The starting design is a nanobody set against MutT from Deinococcus.

The target sequence: MQRVRAILIEKDHVALIHREKMLEGAPVQYYVFPGGGIEAGETPEEGVRREILEELGLEIEVSSLFAELHGQSHEGFFVCKVRGGTFGTGQGPEFSGLGNGTYTPVWVPLSRLADLPVLPEAVKTRLLETHF

The starting nanobody: QVQLVESGGGLVQPRGSLRLSCAASGFTLSNALVSWYRQAPGKEREMVSTILFLSGSTNYSDSVKGRFTISRDNAKNTVYLHMNSLKPEDTAVYYCNAIDTDEEPWGQGTQVTVSS

Predicted structure:
Amino acid sequence: MQRVRAILIEKDHVALIHREKMLEGAPVQYYVFPGGGIEAGETPEEGVRREILEELGLEIEVSSLFAELHGQSHEGFFVCKVRGGTFGTGQGPEFSGLGNGTYTPVWVPLSRLADLPVLPEAVKTRLLETHF
Amino acid sequence: QVQLVESGGGLVQPRGSLRLSCAASGFTLSNALVSWYRQAPGKEREMVSTILFLSGSTNYSDSVKGRFTISRDNAKNTVYLHMNSLKPEDTAVYYCNAIDTDEEPWGQGTQVTVSS
């Protein structure tokens, strides 16, 4: 597993990162789950805990593996619970190979997800089919 | 090798129709946001239409809404742009882009020219 992401749900809202950037002179926006690459010597759980503290300013407990994707890299999505911190007080996401634009942590109502460009879409679809 | 290839461009009369194709190879579009952009000479590239490949959910710029339709074919790993009621101002190079967590490839473009 090379990359890890968090599924954080509070009060029927999911924590996402809103990406806004310019690609070849055109504006592009979409949403991703918070997370990133696992560092050398980390377990997947240590990686997601570190990434969420950095990106969201939250301390979390990792509960279970929600989904796995096997694309260019092996990516795991973990159900997490907030244990501390203050949302939005992270230093923002580091470059993870995407390189430009803004990264804005947001709580998004689950009722709005179906109409938003949340990636990867298979994980969004599974999330919408799951009761939390 | 990750690649997008646009095709279906050409010369068309005003009020005519064309269908553009964007075929992906070396990766699947199944989790991607796929978009058509266009660039006229001397202008910046602008969004035309987007599709969430898995669900088929679509969006359109105001300039093409009601005239263009974006669609996909899962089996062919392909997105289409069906363009109707074409106008001279639709003349541009049309580019396909796909965004997933790890990739943001562009095609090389296909020329659409609407004669005056």

Residues are numbered sequentially along each chain, not by an antibody scheme. Every structure and outcome here comes from computer prediction, with nothing measured at the bench.

The nanobody's CDR1 and CDR2 rest on the target's P117 to A122 stretch. CDR3 forms salt bridges with target R3 and K21 and reaches the loop carrying Q72, while framework residues Y37, R45 and W106 cover target L23, E24 and A26. This design is the first baseline, the best so far against which a mutant is judged.

## N31F/D102Y

Is N31F/D102Y predicted to be a poorer binder than the baseline? Binder N31 sits against target P120 and hydrogen-bonds to the A122 backbone. Binder D102 pairs with target R3 and contacts Q72 and S73.

Yes, far poorer, with no reliable docking. Both substitutions replace small polar groups with rings, and their effects can't be separated here.

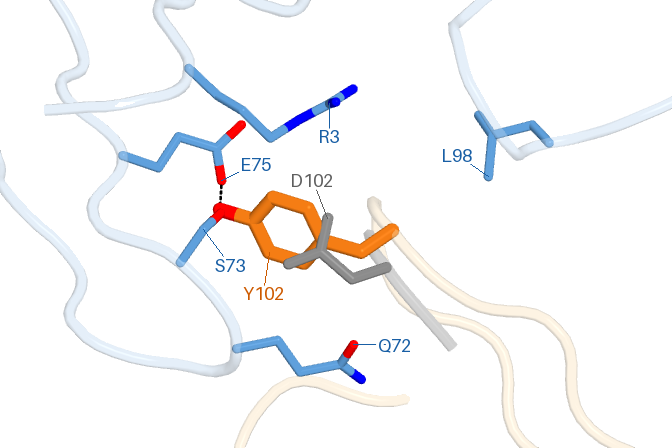
D102Y near target R3, Q72, S73 and E75, with the old side chain gray, the new one orange and target residues blue. The close-ups each come from a single predicted structure, whose polar contacts are dashed; the discussion ignores those that don't recur across predictions.

## N31F/L52M/F53W/L54V

Does N31F/L52M/F53W/L54V give better predicted affinity? Besides N31, this changes three CDR2 residues around target E121: L52 also touches P117, F53 only grazes E121, and L54 bonds to it through its backbone.

No, much poorer, and the model cannot place the nanobody with confidence. N31F, which removes a hydrogen-bonding amide, is again a suspect, but so is the reshaped CDR2.

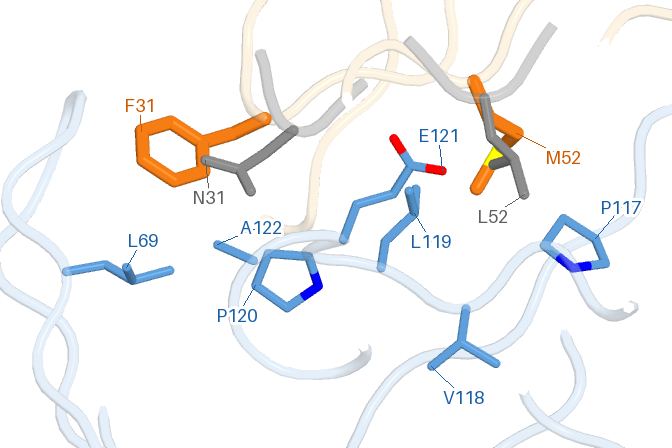
L52M and N31F beside target P117 through A122.

## S55D

Is S55D expected to strengthen, weaken or preserve binding? Binder S55 hydrogen-bonds to target E121 through both backbone and side chain.

It weakens binding sharply, by this estimate, leaving no dependable pose. The serine hydroxyl likely matters as a donor to the glutamate. Aspartate cannot normally donate that bond, and it brings a like charge.

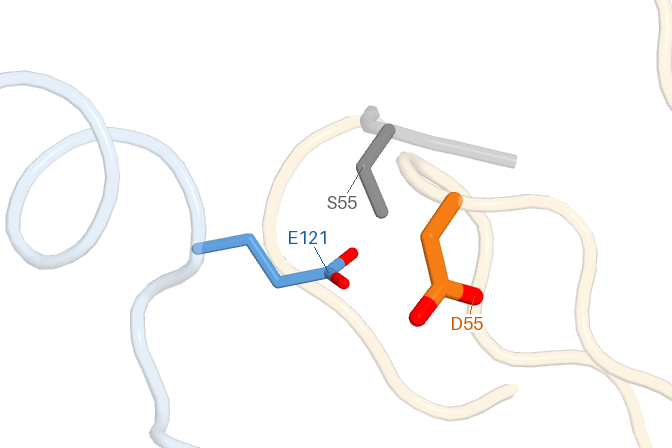
S55D next to target E121.

## L33I/D102S

Is L33I/D102S a predicted upgrade? Binder L33 lies against target P117 and L119, and D102 holds the salt bridge to target R3.

No, a large downgrade, with uncertain placement. Isoleucine branches closer to the backbone and may fit poorly, while serine gives up charge and reach. Either could be responsible.

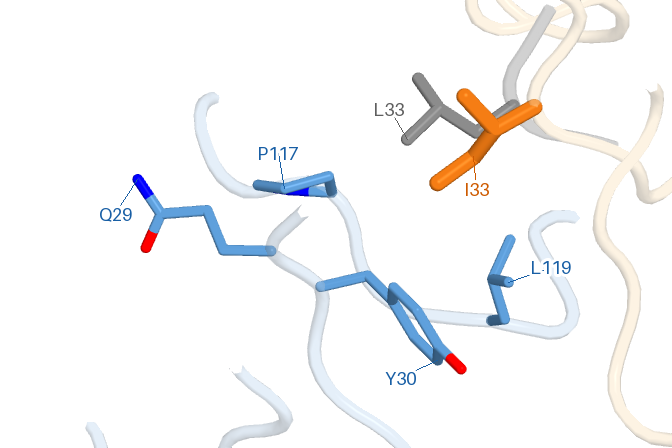
L33I near target Y30, P117 and L119.

## L54P

Is L54P modelled as a poorer binder? Binder L54 nestles against target E121 and A122 and makes a backbone hydrogen bond to E121.

Yes, much poorer, and no convincing complex emerges. Proline lacks a backbone NH and constrains the loop, so it probably disrupts the way CDR2 cups E121.

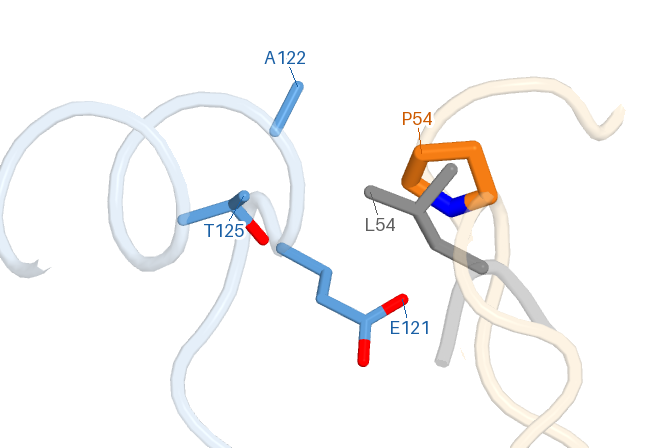
L54P beside target E121, A122 and T125.

## T101K/E104V

Does T101K/E104V improve predicted affinity? In CDR3, T101 brushes target R5, E75 and P120. Binder E104 forms a salt bridge with target K21, hydrogen-bonds to Y30 and touches L23.

No, affinity is predicted to be poorer. K101 only skims target G71 to S73 and E75, and V104 makes no lasting contact. Binder E103 shifts from target Q72 to take over the K21 salt bridge, and Y37 gains contact with target V28. That rearrangement apparently fails to replace what E104 supplied.

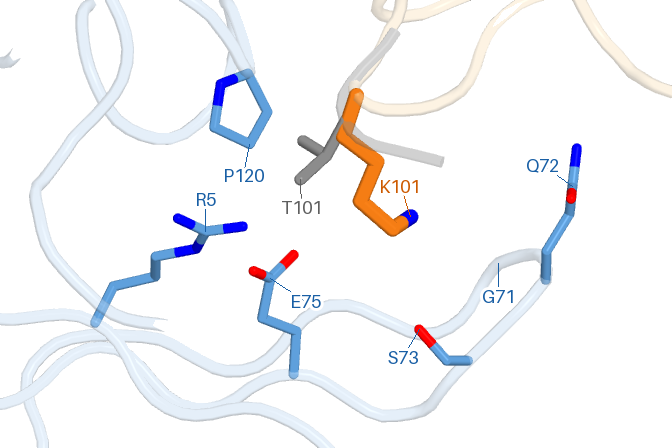
T101K near target R5, Q72, S73 and E75.

## A32F/T101S

Should A32F/T101S strengthen, weaken or preserve binding in the model? Binder A32 grazes target L119, and T101 has only its light contacts around target R5.

It strengthens binding, by this estimate, and becomes the baseline. Both new side chains still touch the target only lightly. Elsewhere, binder N31 adds a hydrogen bond to the target's E121 backbone, V2 meets Q72 and D102 settles against R3, though E104 loses its bond to Y30. The benefit may be indirect, through how the loops sit.

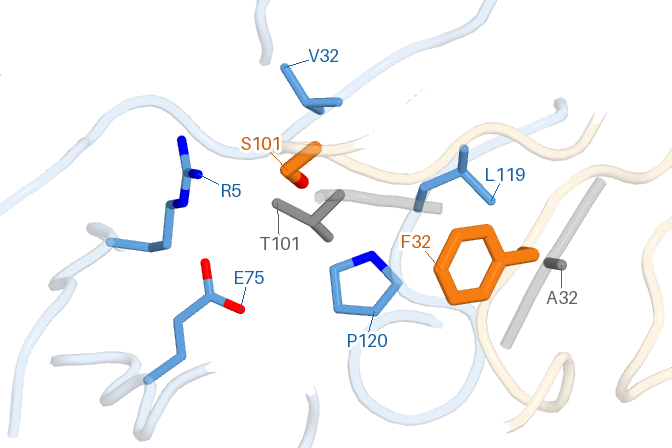
T101S and A32F with target R5, V32, E75, L119 and P120.

## F27A/L52R/D100L/D102E

Is F27A/L52R/D100L/D102E an upgrade in the model? Binder F27 leans on target Q72, L52 on P117 and E121, and D100 lightly on L119. Binder D102 now pairs with target R3 and R5, close to acidic E75.

No, a steep downgrade, without a trustworthy pose. Removing the F27 ring may loosen CDR1, and arginine may crowd the space L52 filled, but no substitution is isolated.

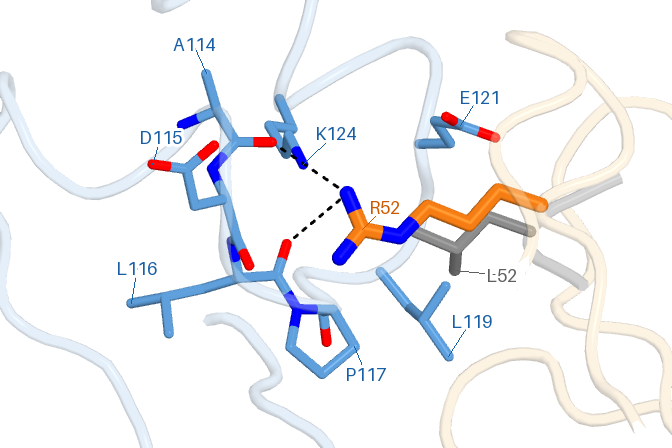
L52R among target A114 to P117, L119, E121 and K124.

## L52Y/S55Y/D100V/E104L

Is L52Y/S55Y/D100V/E104L predicted to bind more poorly? Binder L52 and S55 hold target E121, D100 skims L119, and E104 pairs with K21.

Yes, far more poorly, and the docking is unresolved. Two tyrosines may be too bulky around E121, and leucine cannot keep the K21 salt bridge.

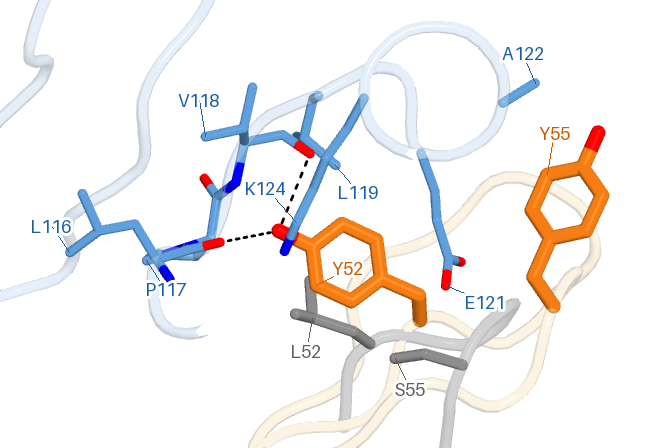
L52Y and S55Y facing target P117, L119, E121 and A122.

## G26S/N31S/L33R/S55E

Does G26S/N31S/L33R/S55E raise predicted affinity? Binder G26 brushes target Q72, N31 bonds to the E121 and A122 backbone, L33 covers L119, and S55 bonds to E121.

No, it falls a long way, with no secure placement. S55E repeats the acid beside E121, while L33R puts a charge against a hydrophobic side chain. Both are plausible causes.

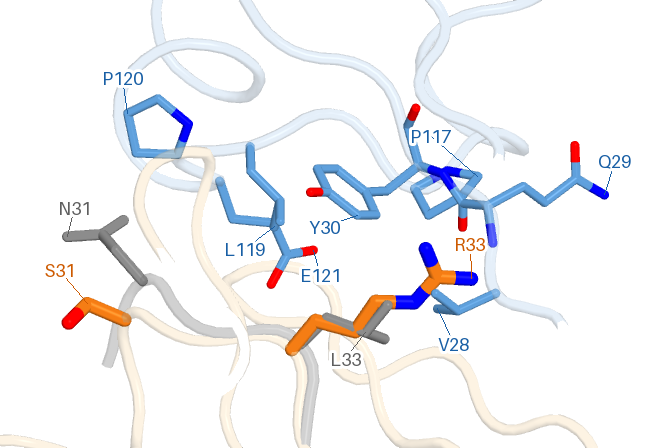
N31S and L33R overlaid on the baseline's pose, near target Y30, P117 and L119 to E121.

## D102Y

Is D102Y alone expected to strengthen, weaken or preserve binding? Binder D102 has salt bridges to target R3 and R5 but sits near the like charge of E75.

It strengthens binding, by this estimate, and is carried forward. Y102 lies against target R3, R5 and E75 and hydrogen-bonds to the latter two. A neutral, polar ring seems to suit this mixed-charge patch, adding surface without repelling E75. This points to N31F as the trouble in the first mutant, although the baseline has since changed.

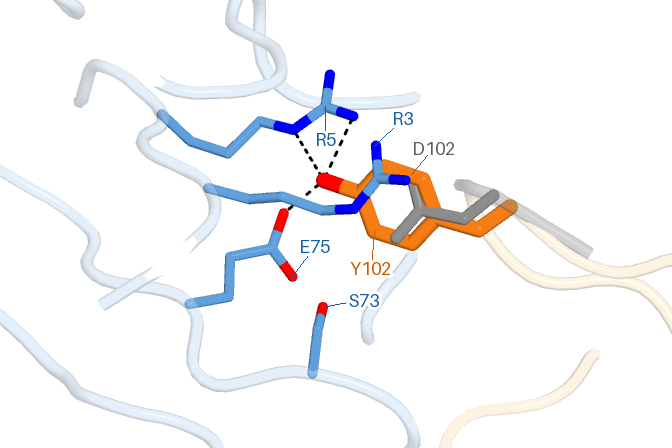
D102Y with target R3, R5, S73 and E75.

## T28D/S57K/D100S/E103L

Is T28D/S57K/D100S/E103L a predicted upgrade? Binder T28 and S57 have no steady hold on the target, D100 grazes target Y30 and L119, and E103 grazes Q72.

Yes, an upgrade, and the new baseline. K57 reaches the target's A114 backbone with a hydrogen bond, and L103 rests against Q72. D28 stays out of contact, and S100 remains marginal. Binder Y102 trades its bonds to target R5 and E75 for bonds to the Q72 and S73 backbone. The added contacts probably help, though no single substitution can take the credit.

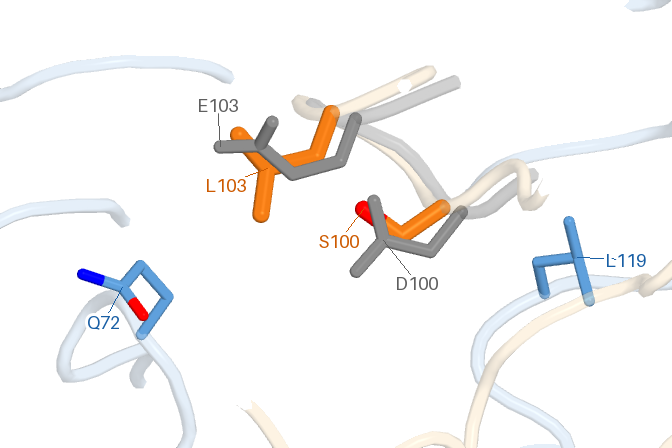
D100S and E103L near target L119 and Q72.

## F27L/N31R/L33S/Y102N

Is F27L/N31R/L33S/Y102N computed to be a poorer binder? Binder F27 skims target Q72, N31 and L33 hold the L119 to A122 stretch, and Y102 spans R3, Q72, S73 and E75.

Yes, far poorer, with no credible pose. Shrinking L33 and Y102 likely strips contact from two patches, while arginine may be too long to bond as N31 does.

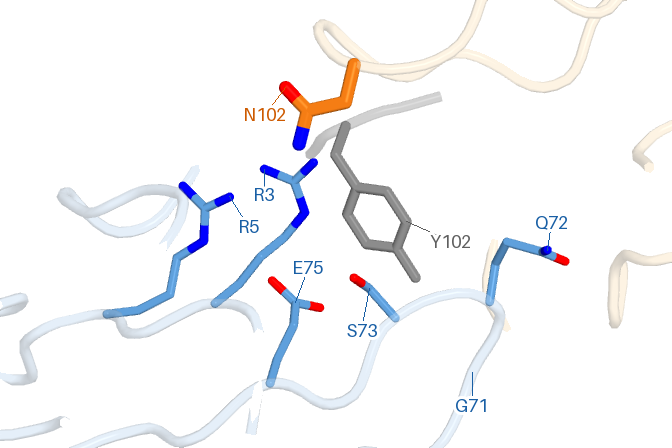
Y102N overlaid on the baseline's pose, near target R3, R5, Q72, S73 and E75.

## F32N/L52I

Does F32N/L52I give better modelled affinity? Binder F32 lightly touches target L119, and L52 sits against E121.

No, much poorer. The new residues keep those contacts, but binder N31 and S55 lose their hydrogen bonds to target E121. New contacts from binder I99, S101 and E104 to target L119, E75 and Y30, respectively, evidently don't compensate. Either substitution may have nudged the loops away from E121.

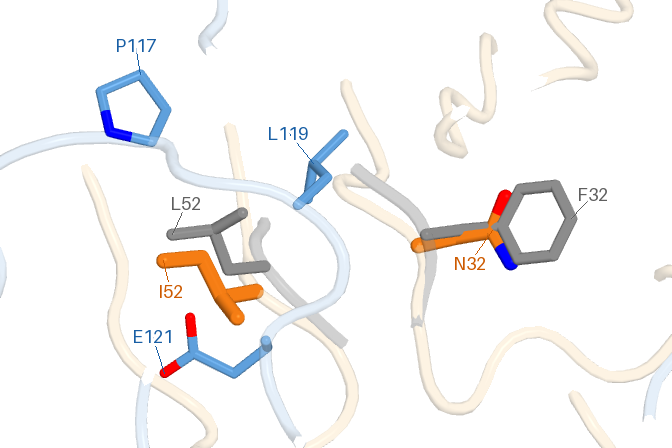
L52I and F32N near target P117, L119 and E121.

## L33W/S101W/Y102H/L103N

Should L33W/S101W/Y102H/L103N strengthen, weaken or preserve predicted binding? Binder L33 covers target L119, S101 lightly touches residues including R5 and P120, and Y102 and L103 lie against Q72.

It weakens binding greatly, by this estimate, and the placement is unreliable. The tryptophans may overfill their spaces, and the other substitutions may loosen the hold on Q72.

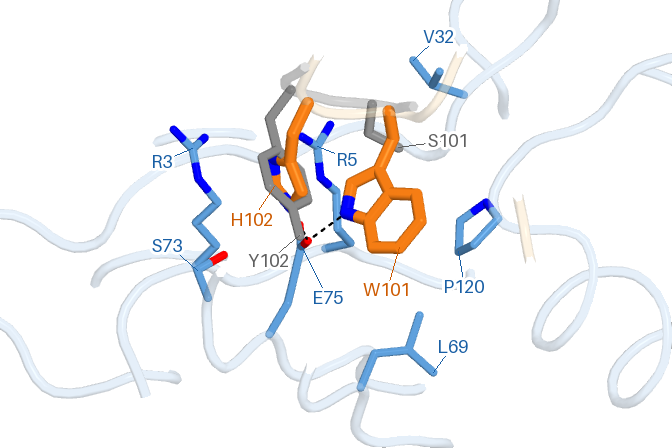
Y102H and S101W among target R3, R5, V32, S73, E75 and P120.

## What the target wants

The best design carries T28D/A32F/S57K/D100S/T101S/D102Y/E103L. It is predicted to bind far better than the start, with a confidently modelled interface.

Its sequence: QVQLVESGGGLVQPRGSLRLSCAASGFDLSNFLVSWYRQAPGKEREMVSTILFLSGKTNYSDSVKGRFTISRDNAKNTVYLHMNSLKPEDTAVYYCNAISSYLEPWGQGTQVTVSS

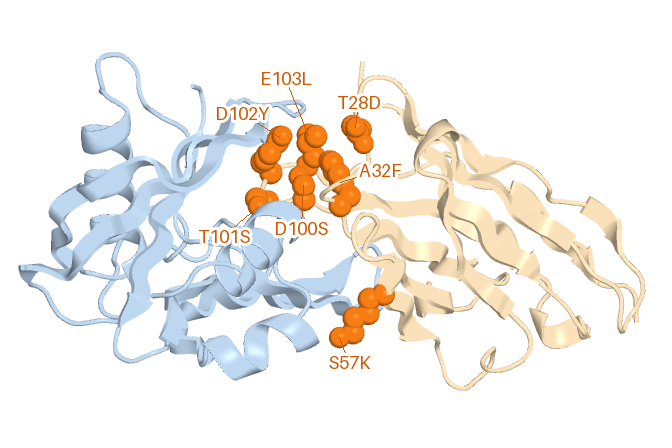
The final complex, with the target pale blue, the binder pale orange and substituted side chains as orange spheres.

The predictions favor preserving the hydrogen bonds around target E121, with binder N31 addressing the backbone and the small hydroxyl of S55 addressing the glutamate. Leucines at binder positions 33, 52 and 54 supply the surrounding contact with target L119, E121 and A122. Proline at 54 and aspartate at 55 are each damaging alone, while the evidence for keeping 31, 33 and 52 comes only from combined substitutions.

In CDR3, the predictions favor tyrosine over aspartate at 102, facing target R3, Q72, S73 and E75, and appear to favor an acid at 104 for target K21. Hydrophobic I99 and framework Y37, R45 and W106 cover the target's L23 to Y30 region, though none was varied. F32, K57, a small S101 and L103 belong to improved combinations, without individual proof.

Overall, the modelled gains come from reworking position 102 and residues that had little contact. The changes to avoid are those that add bulk or negative charge beside target E121, or disturb the loops that hold it.